User: How does a binder cover a greasy patch ringed by charged side chains without leaving those charges buried and unpaired? That is the problem a nanobody faces on the bacterial toxin YoeB.

Target: MNPNNTLSLKFDDNAWEDYLFWQKTDKQTLKRINELIKNARRTPFEGIGKPEPLKGELAGFWSRRIDREHRLVYTVEDDTLVLAACRYHYQ

Starting nanobody: QLQLVESGGGLVQAGGSMRLSCAASGTIIDYAMGWHRQAPGKQRELVAKILFDITSYDDSVKGRFTISRDNTKNTVYLQMNSLKVEDTAVYYCAATYPPGPDKTYWGQGTQVTVSS

Predicted starting complex, target first:
Amino acid sequence: MNPNNTLSLKFDDNAWEDYLFWQKTDKQTLKRINELIKNARRTPFEGIGKPEPLKGELAGFWSRRIDREHRLVYTVEDDTLVLAACRYHYQ
Amino acid sequence: QLQLVESGGGLVQAGGSMRLSCAASGTIIDYAMGWHRQAPGKQRELVAKILFDITSYDDSVKGRFTISRDNTKNTVYLQMNSLKVEDTAVYYCAATYPPGPDKTYWGQGTQVTVSS
């Protein structure tokens, strides 16, 4: 890991729509999401939000806790943090 | 409980194409979906997977196979082009619901046989 590098950031369309939802409806939750993203860009596999690896067809993806109901789901590809979702965690 | 049913397999000559379908009994938009295959005497291996628009492929099929999904039909597809005898296997559809108790749902498989 390059100690001075921060991963680039990419939103999947789903993650971007989730992000826009929070921007319109709950700025405290958006602030939490921003903190998680900032941390994950520097240390994708450890840090705040109880990062954990996902399994099965989600192998290679990670999850961090936004709150009781919501998770940040992401993977790392070619020095890029790719966000898949930041709303709901499974219904 | 999610049920998955594969279809579209059969006999095809090398160099040919085939499209597999995986019909789900419920909404799959939030599931990570994958195709796996198992050839005789070999372990089951991942072929392709998709979560939303994020796709991943095994190197042996990259450029030849394409995974896609139609959320309005709750169906996942595997388009297989430039088929080789080595692609002969039973192909299984799999689905994993994100965090919580890890649960992967599997179909019963569809046979693909590539003849020379």

Model: It needs both nonpolar and polar contacts. Here binder L51, F52 and I54 in CDR2 cover target L58, F61, V82 and A84, while binder H36 and T96 hydrogen-bond to target E57. Numbering is sequential along each chain, with no antibody scheme. All structures and binding outcomes here are computed rather than measured.

User: Say what the binder mutation S56K does to the interaction.

Model: It is predicted to tighten it. S56 in CDR2 has no lasting contact, whereas lysine lies against target F61 and T75, hydrogen-bonds to T75 and forms a salt bridge with E77. A hydrocarbon stem with a charged tip seems well suited to the edge of the patch. This variant becomes the template, the best design so far, on which the next round builds.

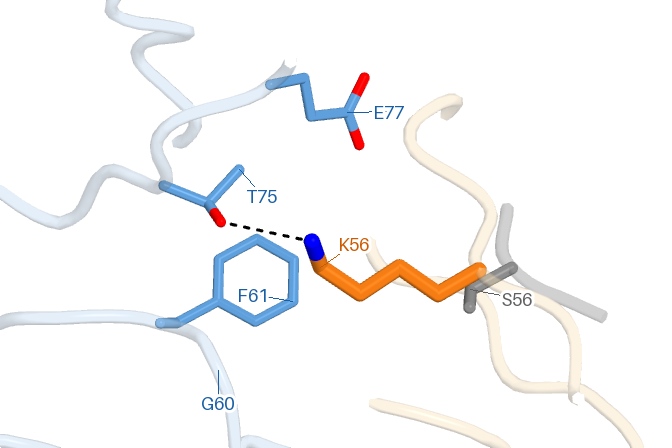
S56K with target G60, F61, T75 and E77, showing the old side chain in gray, the new in orange and target residues in blue. The close-ups each come from a single predicted structure, whose polar contacts are dashed; the text goes by what most predictions agree on, which may be fewer bonds.

User: Tell me plainly whether P101S helps or harms binding.

Model: It helps, in the prediction. This CDR3 proline only grazes target Y90, and serine only grazes target K55. Binder Y97, P98 and P99 actually lose packing against target Y90, L58 and H89, respectively, so the contacts don't explain the gain. P101S joins the template.

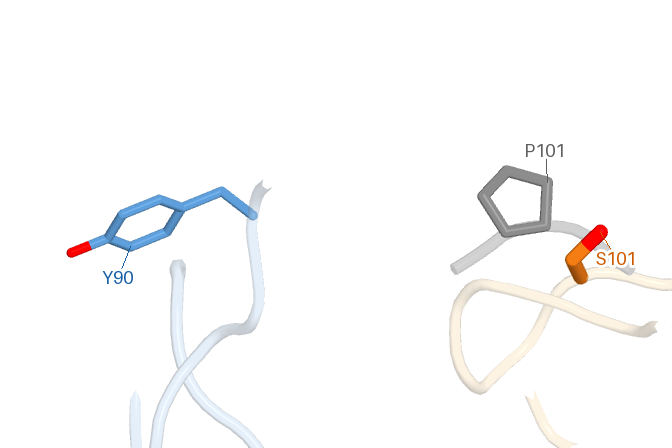
P101S with target Y90.

User: How does the D53P variant bind compared with the template?

Model: Far more weakly, by prediction. D53 sits near the like charges of target D12 and D13, but its backbone hydrogen-bonds to D12. The proline variant cannot be placed reliably on the target. Proline lacks an amide hydrogen and restricts the backbone, either of which could upset this part of CDR2. D53 stays.

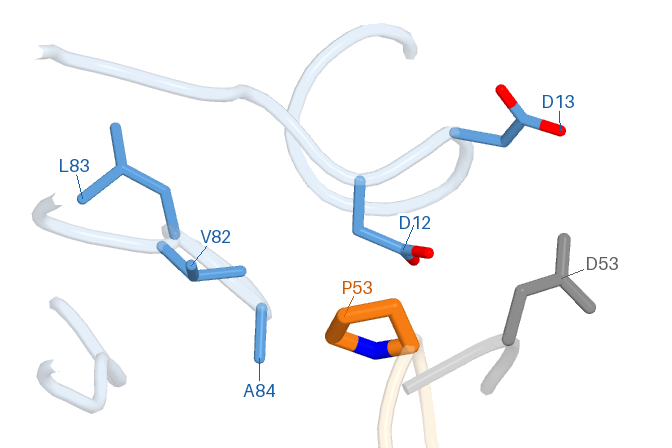
D53P with target D12, D13, V82, L83 and A84.

User: What does F52K do to the interaction?

Model: It loosens the modelled interaction greatly. Phenylalanine rests against target N14 and A84, while lysine keeps only N14. A flexible, charged chain is probably a poor cover for the nonpolar surface at A84. The template keeps F52.

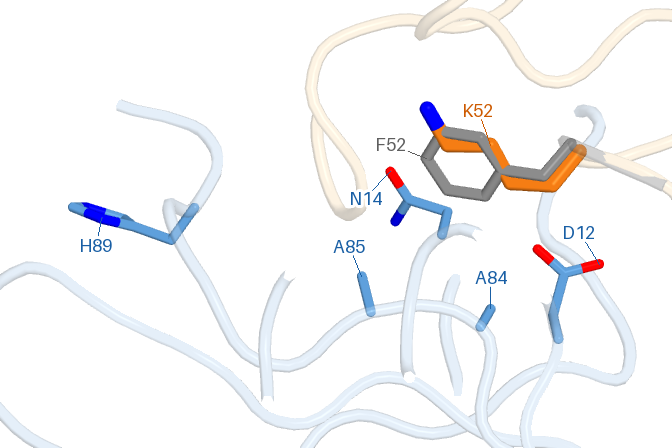
F52K with target D12, N14, A84, A85 and H89.

User: Do D30M, A32E and I54W together help or harm?

Model: They harm predicted binding badly, and no trustworthy complex emerges. In the template, D30 brushes target Q91, A32 fits against target E57 and L58, and I54 nestles among target D12, F61, V82 and A84. Glutamate might repel E57 and tryptophan might be too large, but no single mutation can be blamed. None is kept.

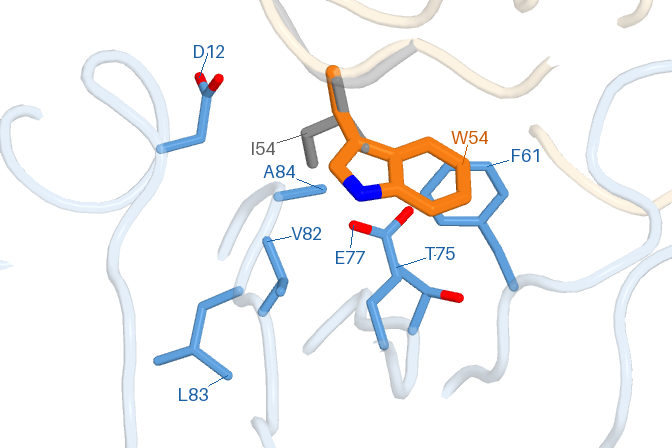
I54W, laid onto the earlier design's pose, with target D12, F61, V82 and A84.

User: Describe how the A94D variant compares with the template.

Model: It is expected to bind far more weakly. A94 in CDR3 touches target E57, and aspartate puts a second negative charge there. The binder shifts, gaining contacts with target G60 and Y90, but binder H36 loses its hydrogen bond and packing with E57, and binder A32 leaves target L58. Repulsion is the likely cause, and A94 stays.

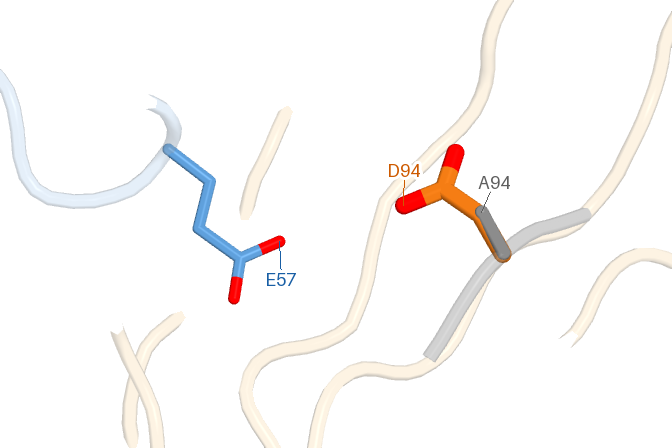
A94D with target E57, the old binder laid onto the new pose.

User: Say what I54Q does to the interaction.

Model: It loosens it severely in the prediction, leaving no dependable binding arrangement. Glutamine would bring a polar amide to where isoleucine meets target F61, V82 and A84. Those side chains offer no hydrogen bonds, so burying the amide is presumably costly. I54 remains.

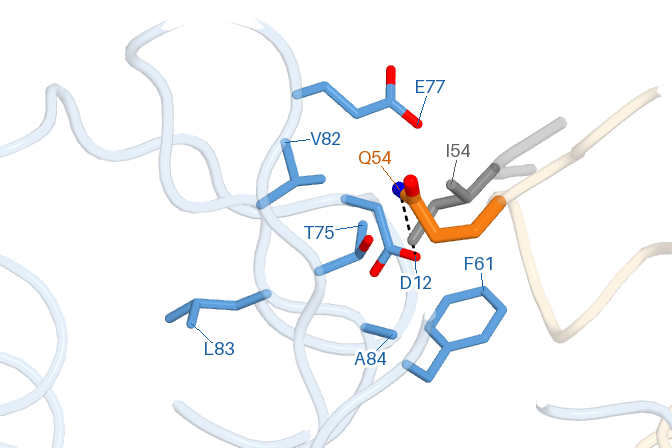
I54Q with target D12, F61, V82 and A84.

User: Does F52G help or harm?

Model: It does great harm to computed binding. The ring's packing against target N14 and A84 gives way to glancing contact with D12 and N14. Binder A32 and L51 also lose packing on target E57 and L58, respectively, and binder T96 loses its hydrogen bond to the E57 backbone. Together with F52K, this suggests the position needs nonpolar bulk, and F52 stays.

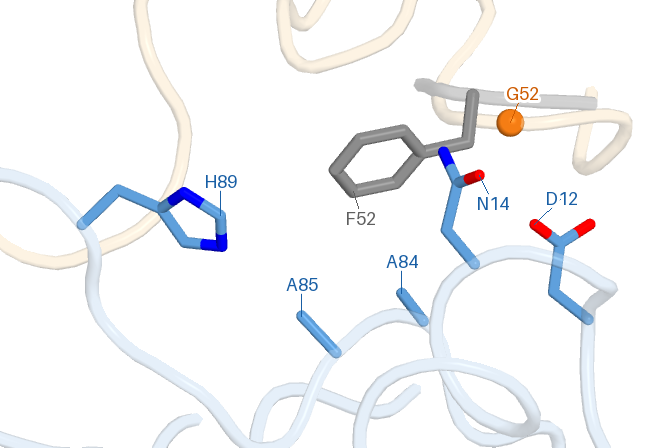
F52G with target D12, N14, A84, A85 and H89.

User: How does the M33V variant bind relative to the template?

Model: About as the template does, by prediction. Both methionine and valine at this CDR1 position merely skim target E57, so there seems little to gain or lose. The template is unchanged this round.

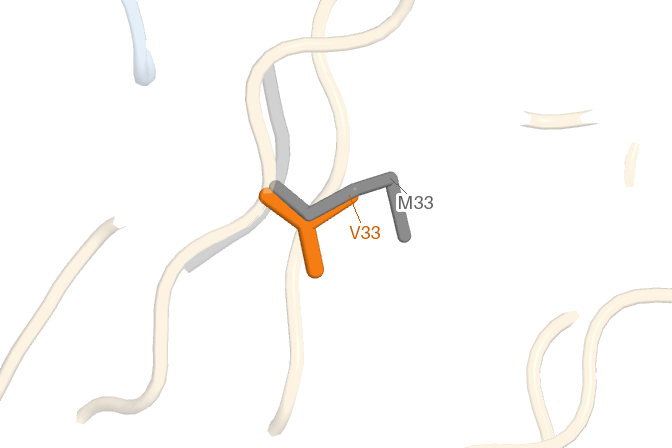
M33V, with no target residue close enough to be drawn.

User: What does I54M do to the interaction?

Model: It is predicted to loosen it sharply. Methionine still reaches target D12, F61 and A84 but misses V82. Binder D53 loses its backbone hydrogen bond to D12, binder L51 comes off A84 and binder K56 comes off F61, although binder Y97 regains target Y90. Being nonpolar is apparently insufficient here, and isoleucine's branched shape may matter. I54 is retained.

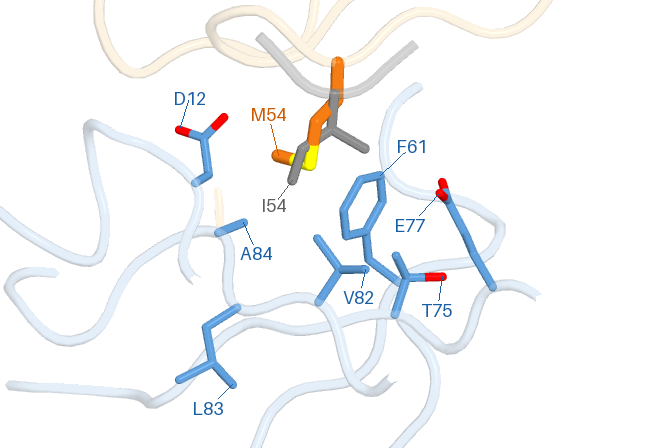
I54M with target D12, F61, V82 and A84.

User: Tell me plainly whether D102G helps or harms.

Model: It harms predicted binding. D102 in CDR3 lightly touches target K55, while glycine makes no consistent contact. Binder P98 gains packing on target L58, but binder T96 loses it, and binder L51 leaves target A84. Even a loosely placed carboxylate may benefit from the nearby lysine's charge. D102 stays.

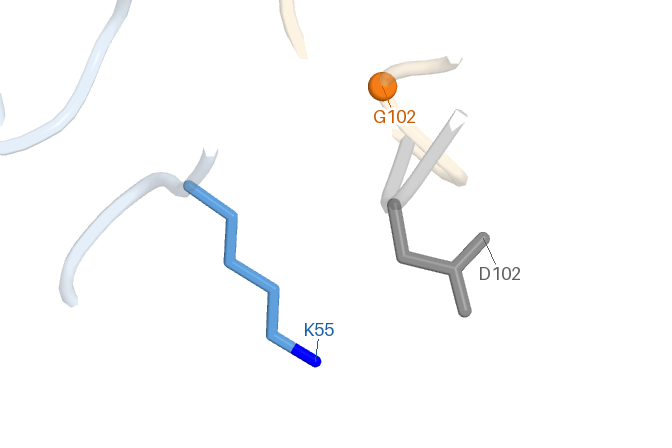
D102G with target K55.

User: Describe how a variant with A32M, K49Y and S101Y compares.

Model: It is modelled as binding far more weakly, with no credible placement on the target. In the template, A32 sits against target E57 and L58, K49 hydrogen-bonds to the backbone of target A59, and S101 grazes target K55. The bulkier replacements may crowd this target loop, though their effects cannot be separated. All are dropped.

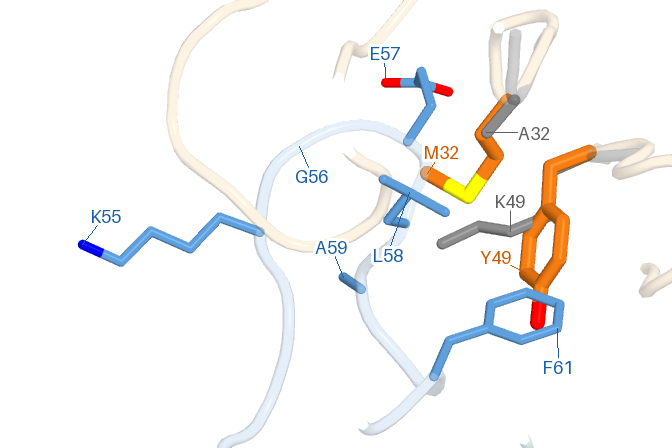
K49Y and A32M, laid onto the earlier design's pose, with target K55, E57, L58 and A59.

User: Say what M33V, P98L and P99R together do to the interaction.

Model: They tighten it, in the prediction. P98 scarcely reaches target L58, whereas leucine packs against both L58 and V73. P99 rests on target L54 and V73; arginine instead lies along target Y88, hydrogen-bonds to the backbone of R87 and pairs backbone to backbone with Y90. Elsewhere, binder K49 gains a hydrogen bond to the target E57 backbone, and binder L51 loses target A84.

Replacing prolines frees backbone amides and may let CDR3 follow the target's C-terminal loop. V33 still only skims E57 and made little difference alone, so the CDR3 pair probably matters more, though neither member is isolated. All three mutations enter the template.

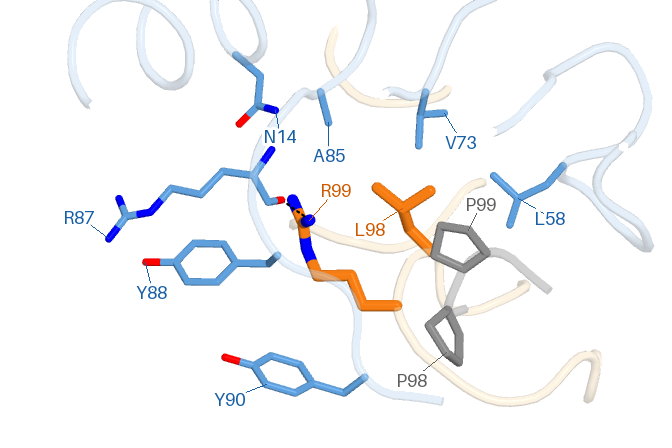
P99R and P98L with target L58, V73, R87, Y88 and Y90, the old binder laid onto the new pose.

User: Do D53E, I54M and T96S together help or harm?

Model: They harm modelled binding. E53 loses the backbone hydrogen bond to target D12, M54 again misses target V82, and S96 keeps threonine's contacts with target E57 and L58. Binder F52 gains D12, but binder L51 loses L58, and binder K56 loses its packing on target F61 and hydrogen bond to T75. I54M is a plausible culprit, given its result alone. The template stands.

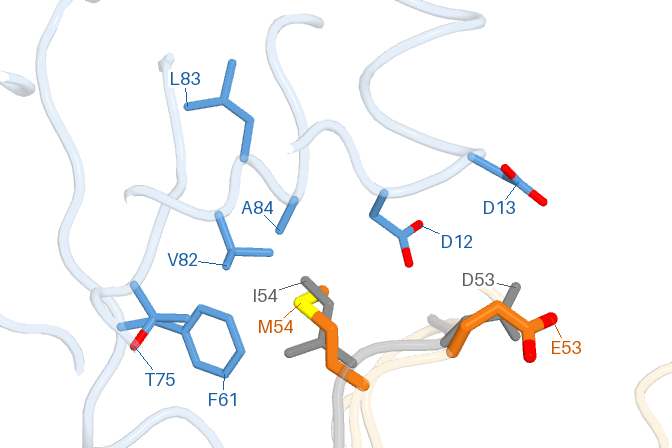
I54M and D53E with target D12, D13, F61, V82 and A84.

User: How does the D102N variant bind compared with the template?

Model: More weakly, by prediction. In this template D102 packs against target K55 and forms a salt bridge with it. Asparagine, similar in size but neutral, holds no steady contact, and binder K49 loses its bond to the target E57 backbone. Like D102G, this points to the value of the negative charge. D102 is kept.

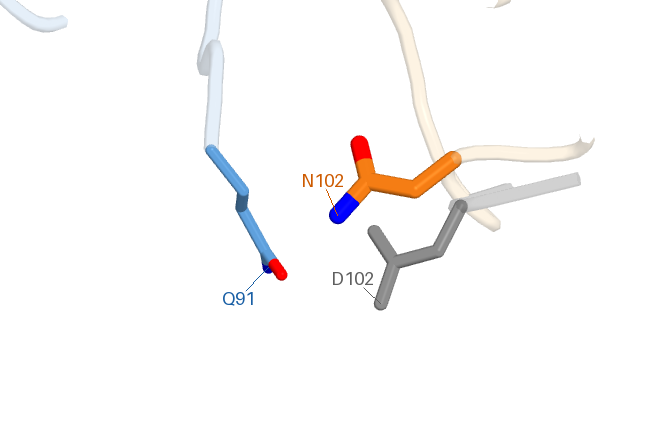
D102N with target Q91, the old binder laid onto the new pose.

User: What does T96S alone do to the interaction?

Model: Nothing notable; the predicted interaction holds. Serine gives up contact with target L58 but still packs against target E57 and hydrogen-bonds to its backbone. Threonine's methyl group therefore seems dispensable. With no gain, the template keeps T96.

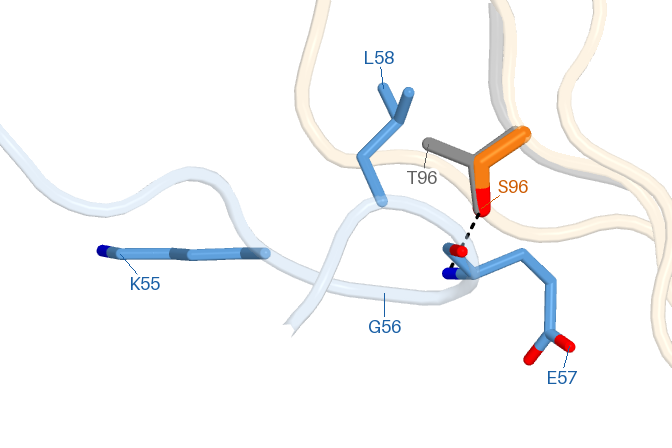
T96S with target K55, G56, E57 and L58.

User: Tell me plainly whether L51I helps or harms.

Model: It harms predicted binding greatly. Both isomers touch target L58 and F61, but with isoleucine, binder A32 loses L58 and binder H36 loses its hydrogen bond and packing with target E57. New contacts from binder D30, F52 and L98 to target Y90 or Q91 don't compensate. Branching closer to the backbone may nudge the binder away from the E57 loop. L51 stays.

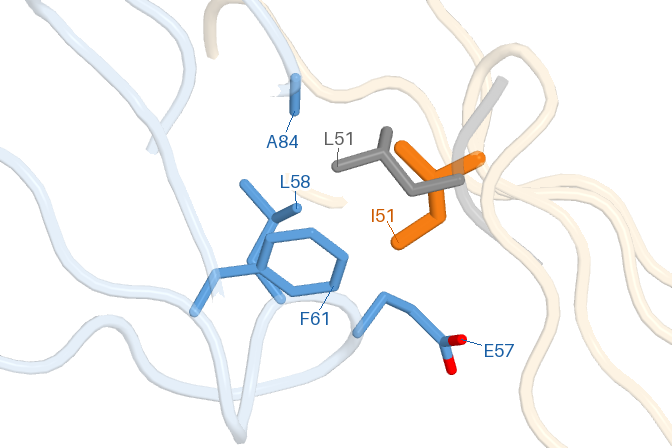
L51I with target E57, L58, F61 and A84.

User: Which design is best overall?

Model: The one carrying M33V, S56K, P98L, P99R and P101S. It is predicted to bind far better than the start, with a confidently modelled interface.

Its sequence: QLQLVESGGGLVQAGGSMRLSCAASGTIIDYAVGWHRQAPGKQRELVAKILFDITKYDDSVKGRFTISRDNTKNTVYLQMNSLKVEDTAVYYCAATYLRGSDKTYWGQGTQVTVSS

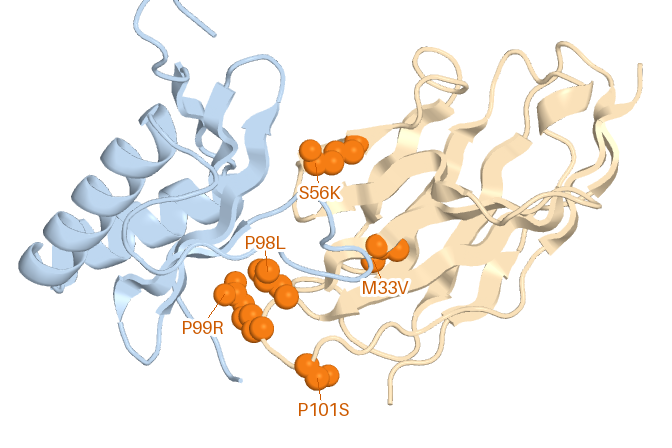
The whole final complex, with the target in pale blue, the binder in pale orange and side chains that differ from the start as orange spheres.

User: What does this target want from a binder?

Model: The predictions favor a closely fitted nonpolar centre: binder L51 on target L58 and F61, binder F52 on target N14 and A84, and binder I54 among target F61, V82 and A84. Shape appears to count, since even L51I and I54M fare badly.

Around that centre they favor complementary charges, with binder K56 facing target E77 and binder D102 facing target K55. The target's E57 loop suits small side chains at binder 32 and 94, plus hydrogen bonds from binder H36, K49 and threonine or serine at 96. In CDR3, L98 and R99 together are favored for covering target V73 and engaging the R87 to Y90 stretch, and serine is preferred to proline at 101 for reasons that remain unclear.

They disfavor an acid beside target E57, proline at binder 53, lysine or glycine at 52, a polar amide at 54, and removing the negative charge at 102.